Interviewer: The starting design is this nanobody: QVQLQESGGGLVQAGGSLRLSCAASGNISSIKYMGWYRQAPGKEREFVASILSSGNTYYADSVKGRFTISRDNAKNTVYLQMNSLKPEDTAVYYCAVLVSGRGPGEVLKPYWGQGTQVTVSS

Its target is a mobile element protein from Campylobacterota: MMIQKNLILNEGTLVDATLINSSEPKKKKDNDGKTISNEAYDKEATYTSKRGQKHHGHKMHIATDTNGVIKKVIATTAKTHDSTQFDVLTEDEEKAIFADSGYMSKERKKKLREKGIFNGIVERKVRGQSKLRAKQQKNNKRFAKLRGLVELPFAFIKHHMYFKETRYLGLEKNQEHFNLIAACANLRRVPQLMKAYG

Co-folded model of the target and the binder:
């Protein structure tokens, strides 16, 4: 229904994730020039590859409203696939959920339909398809602008709050830090606070 | 769940001082952060100063050395002492707090005051 679709645009949840690099230990040398290990190395951080480059760190997974206000944030290792956190980030009472195609699966499509949640996840071509069907193209185009809103919190956190690298060891402390960073991003203008934590 | 009452705004000549207060009531045990923001006409709201539950304080570069944030834990009140005021400090000043969420992964929730006008004449 047209009225229900307009409400979905105003009441939906956006889901996405980004990489947050970890500090690698600074190498120290003894009097003979041999490298000494650095205790500050975050052993729960893992490496992942993005565009052929190795990234050491964590992922920040977020759920936002349709204004880009962050509702939930989850810290994981960098190797964790984004889609594994979908069920933790979303609720059964959601009106609509929007996410990139990396969150799409046949099982998830079925589960969202069974829960009565509007499925705004980007559709992708299945094997053997040269192009998307007309309905899929219409939905992808219609909601593309809305989905882009989830990138604004990430850009703000990384570039205006200067949070591109974790300084705490372990997932528990990084989770607490991410919670505070997300809340400060929702307030928008706390770059000094982030420098103190960073 | 949290109510904020701001006070202390007004008109002051350049070089003067004002002290803003923000009293929090309601579910105050969940407050983790208290801060001040300001918005001049035609500009976006910007950070001024904040104080964490730990007592750590933070300031925007434009006010550092002139403004002091403090907290009275017994009264759940945050203060902004503004000294050496300049016409550029003219704005509506807003108190903001962050309170604990209840669910796993829930982000701290912001609450905003209604604002108090500060006007600094030349």
């Amino acid at each position: 229904m047209m009225i229900q679709k307009n409400l979905i645009l105003n009441e939906g949840t956006l889901v996405d994730a980004t990489l947050i690099n970890s500090s690698e230990p600074k190498k120290k040398k003894d009097n003979d020039g041999k490298t000494i290990s650095n205790e500050a190395y975050d052993k729960e951080a893992t490496y992942t590859s993005k565009r052929g480059q190795k990234h050491h760190g964590h992922k920040m997974h977020i759920a936002t409203d349709t204004n880009g206000v962050i509702k939930k944030v989850i810290a994981t290792t960098a190797k964790t696939h984004d889609s594994t956190q979908f069920d933790v980030l979303t609720e059964d009472e959601e009106k609509a959920i929007f996410a990139d195609s990396g969150y799409m699966s046949k099982e998830r499509k079925k589960k969202l339909r069974e829960k009565g949640i509007f499925n705004g996840i980007v559709e992708r071509k299945v094997r053997g398809q040269s192009k998307l069907r007309a309905k899929q193209q219409k939905n992808n185009k219609r909601f593309a602008k809305l989905r882009g809103l989830v990138e604004l919190p990430f850009a703000f956190i990384k570039h205006h709050m200067y949070f591109k690298e974790t300084r705490y060891l372990g997932l528990e402390k990084n989770q607490e830090h991410f919670n505070l960073i997300a809340a400060c991003a929702n307030l928008r203008r706390v770059p000094q606070l982030m420098k103190a934590y960073g | 769940q949290v109510q904020l009452q701001e006070s202390g705004g007004g008109l002051v000549q350049a070089g003067g001082s004002l002290r803003l207060s923000c009293a929090a009531s309601g579910n105050i045990s969940s407050i983790k952060y208290m801060g001040w923001y300001r918005q001049a006409p035609g500009k976006e709201r910007e950070f001024v100063a904040s104080i964490l539950s730990s007592g750590n304080t933070y300031y925007a570069d434009s006010v550092k050395g002139r403004f002091t944030i403090s907290r009275d834990n017994a009264k759940n009140t945050v203060y902004l002492q503004m000294n050496s005021l300049k016409p550029e400090d003219t704005a509506v000043y807003y108190c903001a707090v962050l309170v604990s969420g209840r669910g796993p992964g829930e982000v701290l929730k912001p609450y905003w005051g209604q604002g108090t006008q500060v006007t600094v004449s030349s």

How does it sit?

Designer: The predictions give it no reliable placement. Every structure and binding effect here is computed, not measured. Numbering runs sequentially along each chain, without an antibody scheme.

Interviewer: Is it correct that L to A at position 98, in CDR3, outperforms the start?

Designer: No, it is predicted to underperform. Neither version docks convincingly, so contacts cannot say why. The start remains the incumbent, the design each candidate builds on until it is beaten.

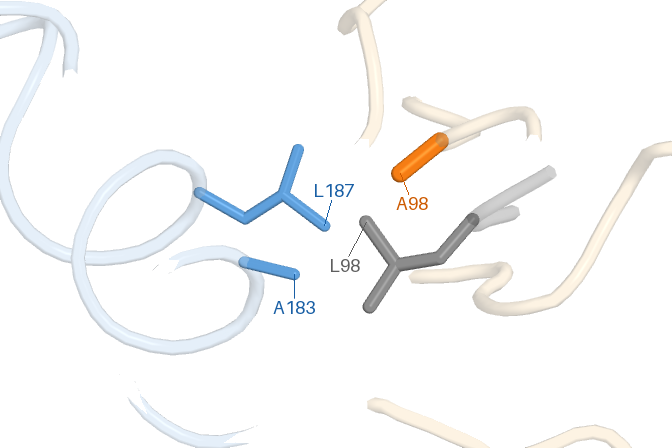
L to A at position 98, old side chain gray and new orange, with target A183 and L187 in blue. Dashes in these pictures mark polar contacts in a single prediction; the text counts only contacts that most of the models share.

Interviewer: Where does G to Y at position 105, also in CDR3, land?

Designer: Far above the incumbent in predicted binding, so it takes over. A defined pose appears: Y105 forms a backbone hydrogen bond with target strand residue V73 and rests against target I74, V88 and Q175. Its ring plausibly supplies an anchor that glycine cannot.

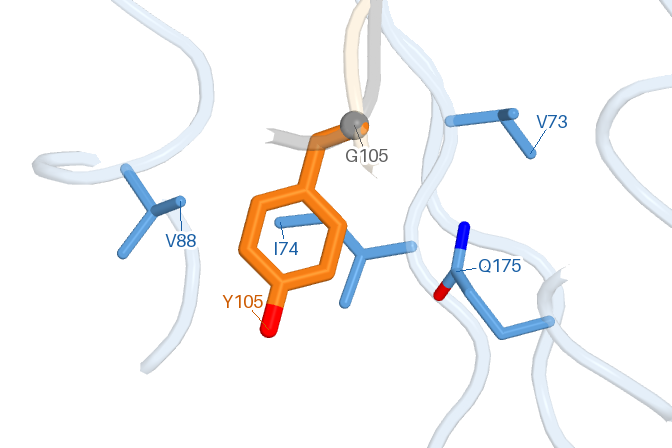
G to Y at position 105, with target V73, I74, V88 and Q175.

Interviewer: Evaluate Y to F at position 33, in CDR1, with A to S at position 96, in CDR3.

Designer: The pair is expected to underperform. The pose shifts, and F33 keeps target L187 but loses C184. Binder position 96 still grazes L187, and binder P110 now leans on it. Neither mutation can be blamed alone.

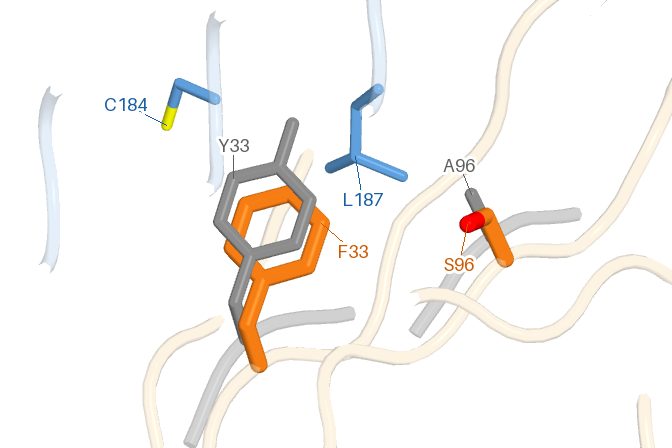
Y to F at position 33 and A to S at position 96, with target C184 and L187.

Interviewer: Do G to P at position 101 and V to P at position 107, both in CDR3, improve, impair or maintain binding?

Designer: They improve predicted binding, and both carry forward. P101 makes no lasting contact. P107 keeps target I70, K71, A182 and A183, giving up K72, V73 and the backbone bond to K71. Binder L108 now pairs backbones with target N179, and framework E44 reaches target P191. Proline may stiffen the loop in a useful shape.

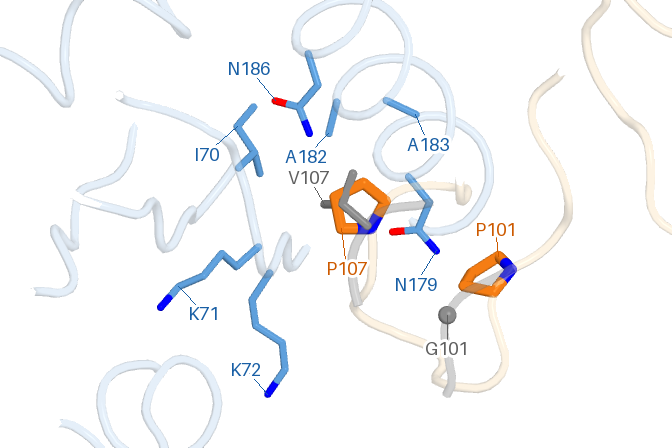
G to P at position 101 and V to P at position 107, with target I70, K71, A182 and A183.

Interviewer: I need something at least as good as the incumbent. Does reverting P to V at position 107 clear that bar?

Designer: No, it is predicted to fall short. Valine recovers its old contacts, but binder P104 loses hydrogen bonds to target Q175 and N179, and L108 loses its backbone pairing. Since P101 stays, this isolates a benefit from P107, perhaps through positioning its neighbours.

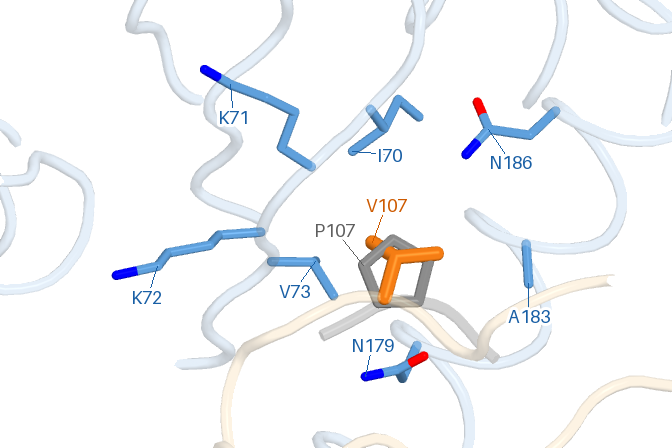
P to V at position 107, with target I70, K71, K72 and V73.

Interviewer: Assume P to L at position 107 and L to Q at position 108. Is binding predicted to drop?

Designer: Yes, sharply. L107 trades target K71 for V73 and N179. Q108 still touches target N179 and L180 but lacks the backbone bond, and binder P104 loses its bond to target Q175. The loop's geometry seems disturbed.

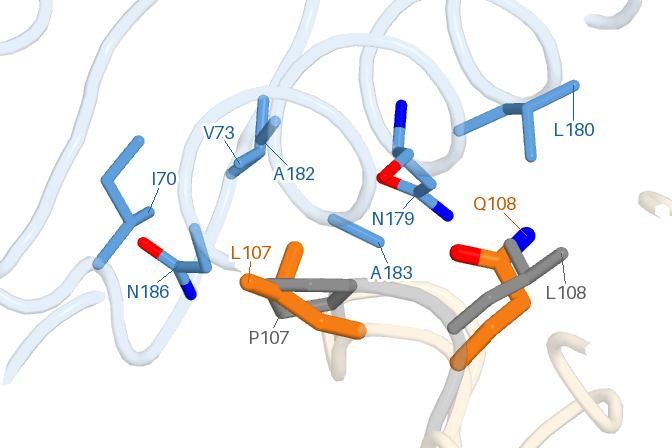
P to L at position 107 and L to Q at position 108, with target I70, V73, N179 and L180.

Interviewer: Is it fair to say P to T at position 107 beats the incumbent?

Designer: No, it is predicted to do far worse. Proline's fit against target I70, K71, A182 and A183 gives way to an uncertain pose. Like valine, threonine lacks the ring that may hold this loop.

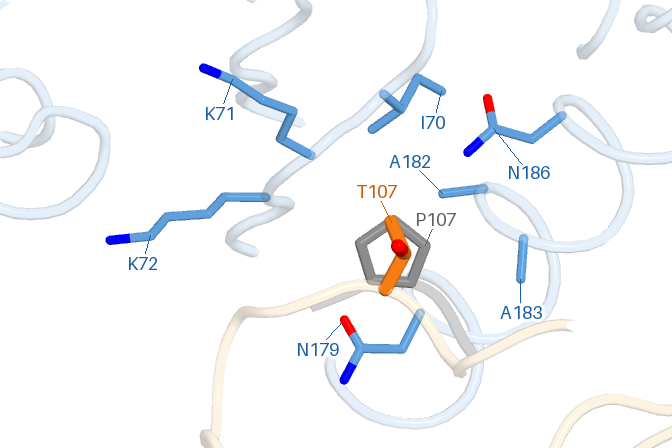
P to T at position 107, with target I70, K71, A182 and A183.

Interviewer: Where does Y to F at position 33 with L to V at position 98 land?

Designer: Far below the incumbent, computationally. Y33 and L98 together cover target L180, A183, C184 and L187, whereas this candidate has no dependable placement. Trimming both side chains may loosen the fit on that hydrophobic helix face.

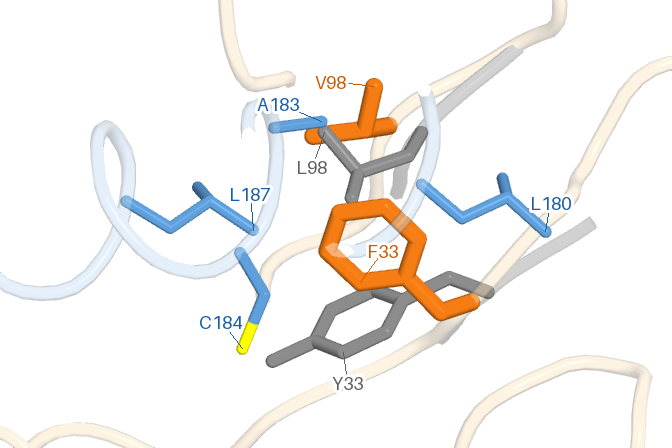
Y to F at position 33 and L to V at position 98, with target L180, A183, C184 and L187.

Interviewer: Assess Y to L at position 58, in CDR2, with P to S at position 107.

Designer: It is expected to underperform badly, and no clear pose survives. Y58 only brushes target R167, so I suspect the lost proline, though this pair cannot establish that.

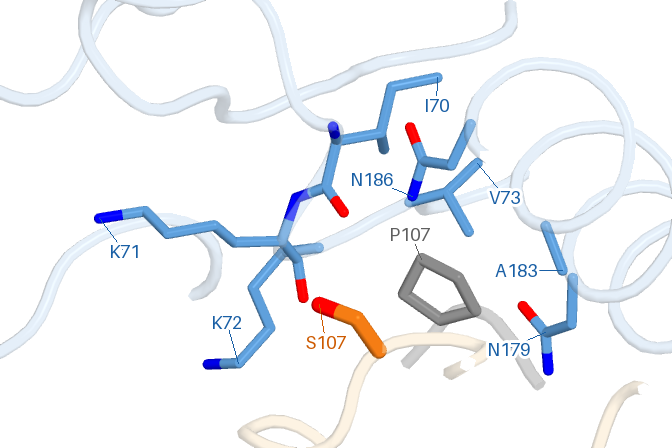
P to S at position 107, laid onto the earlier pose, with target I70, K71 and A183.

Interviewer: What is your estimate for E to M at position 106 and P to I at position 110, in CDR3?

Designer: They severely impair predicted binding, and the placement becomes uncertain. E106 only skims target K71, V73 and N179, as P110 does target L187, so contacts don't explain it.

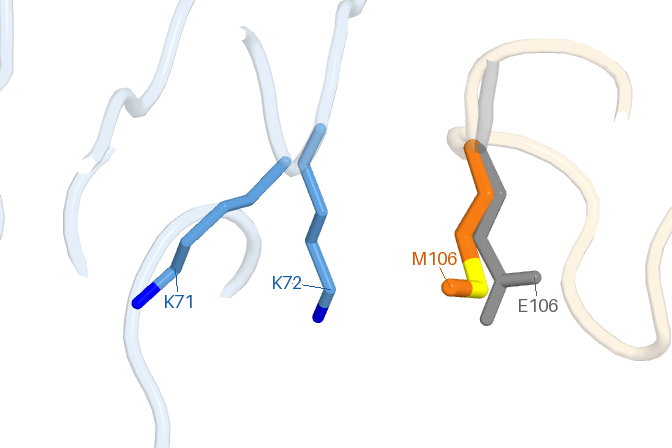
E to M at position 106, with target K71 and K72.

Interviewer: Does P to R at position 104 with L to N at position 108 at least match the incumbent?

Designer: Yes, it is predicted to surpass it, and becomes the incumbent. R104 keeps a backbone bond to target N179, drops the one to Q175, and adds a salt bridge with target E172. N108 exchanges the N179 pairing for a hydrogen bond to target L180's backbone, while binder L98 also gains L180. Either new polar interaction could contribute.

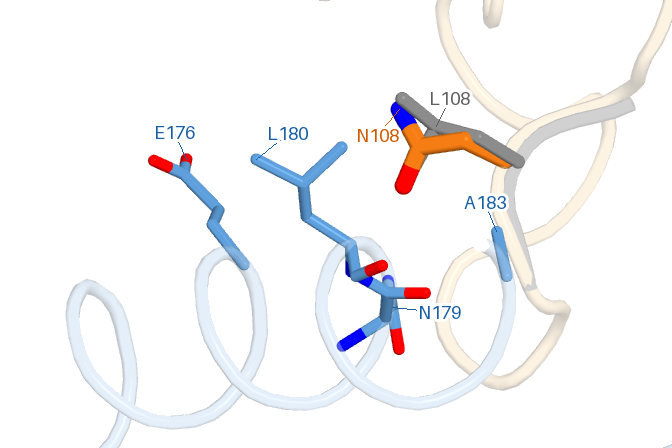
L to N at position 108, with target E176, N179, L180 and A183.

Interviewer: Suppose A to Y at position 96 and N to S at position 108. Does predicted binding fall?

Designer: Yes, steeply, and the pose is unresolved. A96 lies just against target L187, where tyrosine might crowd, while serine may be too short for asparagine's bond to target L180.

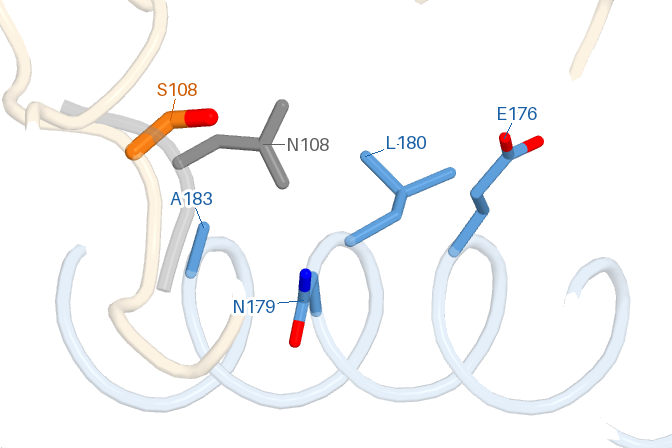
N to S at position 108, with target E176, N179, L180 and A183.

Interviewer: Would you say Y to R at position 33 with P to Y at position 101 outperforms the incumbent?

Designer: No, its modelled binding is much poorer, with no trustworthy pose. Arginine puts charge where Y33 covers target C184 and L187. P101 hardly meets target N179, though replacing it could alter the loop.

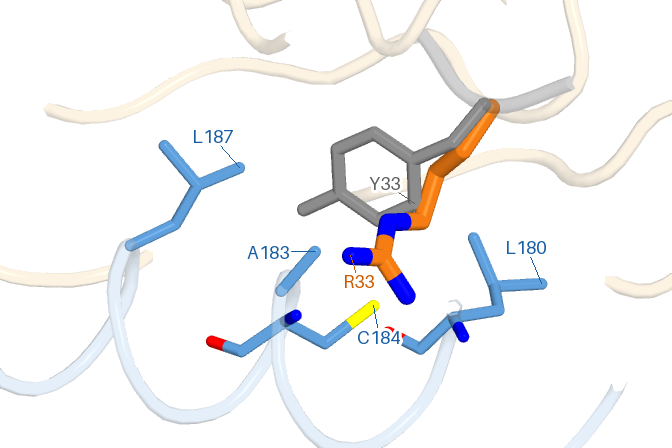
Y to R at position 33, laid onto the earlier pose, with target L180, A183, C184 and L187.

Interviewer: Where does L to Y at position 98 stand?

Designer: Far below the incumbent in the predictions. Tyrosine touches the same target residues, L180, A183, C184 and L187, but binder Y33 loses L187 and framework Y37 loses target R188. The larger ring may push its neighbours away.

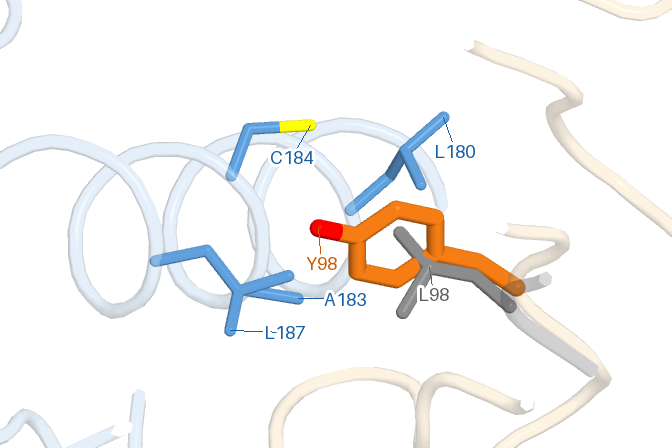
L to Y at position 98, with target L180, A183, C184 and L187.

Interviewer: How do you rate N to P at position 108?

Designer: It is expected to underperform greatly. P108 meets target N179 and A183 instead of L180, which binder L98 also loses. Proline cannot donate a hydrogen bond, a likely handicap here.

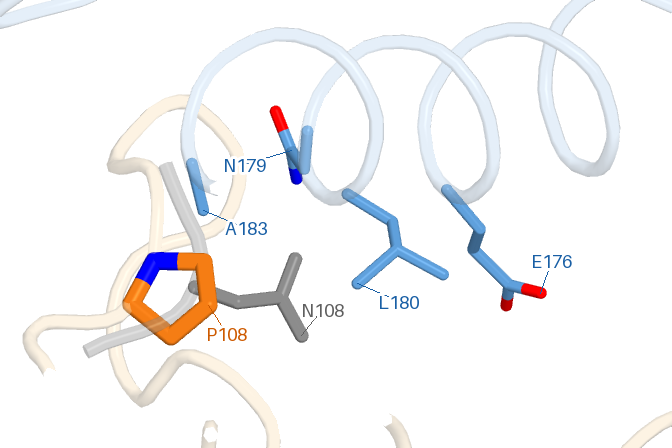
N to P at position 108, with target E176, N179, L180 and A183.

Interviewer: Would G to L at position 103 with Y to K at position 105 help, harm or maintain binding?

Designer: They are predicted to harm it greatly. Position 103 has no stable contact either way. K105 keeps target I74 and the V73 backbone bond but loses V88 and Q175, and binder Y37 leaves target R188. Lysine probably cannot replace the broad ring.

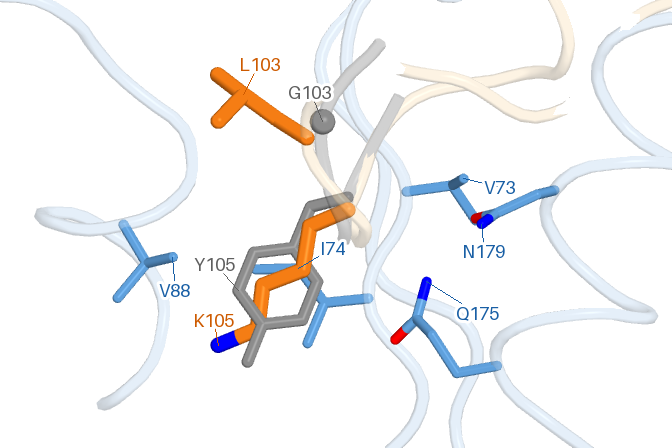
G to L at position 103 and Y to K at position 105, with target V73, I74, V88 and Q175.

Interviewer: Which design is best overall?

Designer: The one carrying P101, R104, Y105, P107 and N108, with a confidently modelled interface and far better predicted binding than the start: QVQLQESGGGLVQAGGSLRLSCAASGNISSIKYMGWYRQAPGKEREFVASILSSGNTYYADSVKGRFTISRDNAKNTVYLQMNSLKPEDTAVYYCAVLVSPRGRYEPNKPYWGQGTQVTVSS

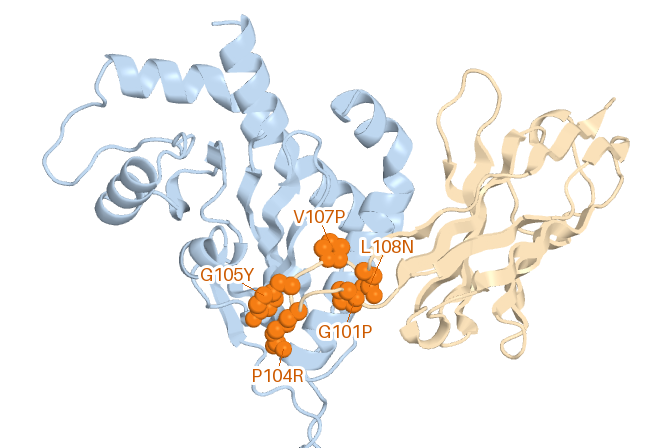
The final complex, target pale blue and binder pale orange, with side chains that differ from the start as orange spheres.

Interviewer: What does this target want from a binder?

Designer: The predictions favor a CDR3 spanning its strand and helix: aromatic Y105 against target I74 and V88, and rigid P107 by target I70 and A183. They also favor, as a pair, positive R104 facing target E172 and N108 donating a hydrogen bond to target L180.

Aromatic Y33 and medium-sized, hydrophobic L98 cover target C184 and L187. The framework, untested by mutation, completes the interface: Y37 and F47 on target R188, W112 on target L187 and V190, and E44 and R45 on target P191, with E44 also forming a salt bridge to target K195.

The predictions argue against replacing P107, shrinking or enlarging L98, and placing proline at 108. Changing Y33, lysine at 105 and serine at 108 also look unfavorable, though that evidence comes only from paired mutations.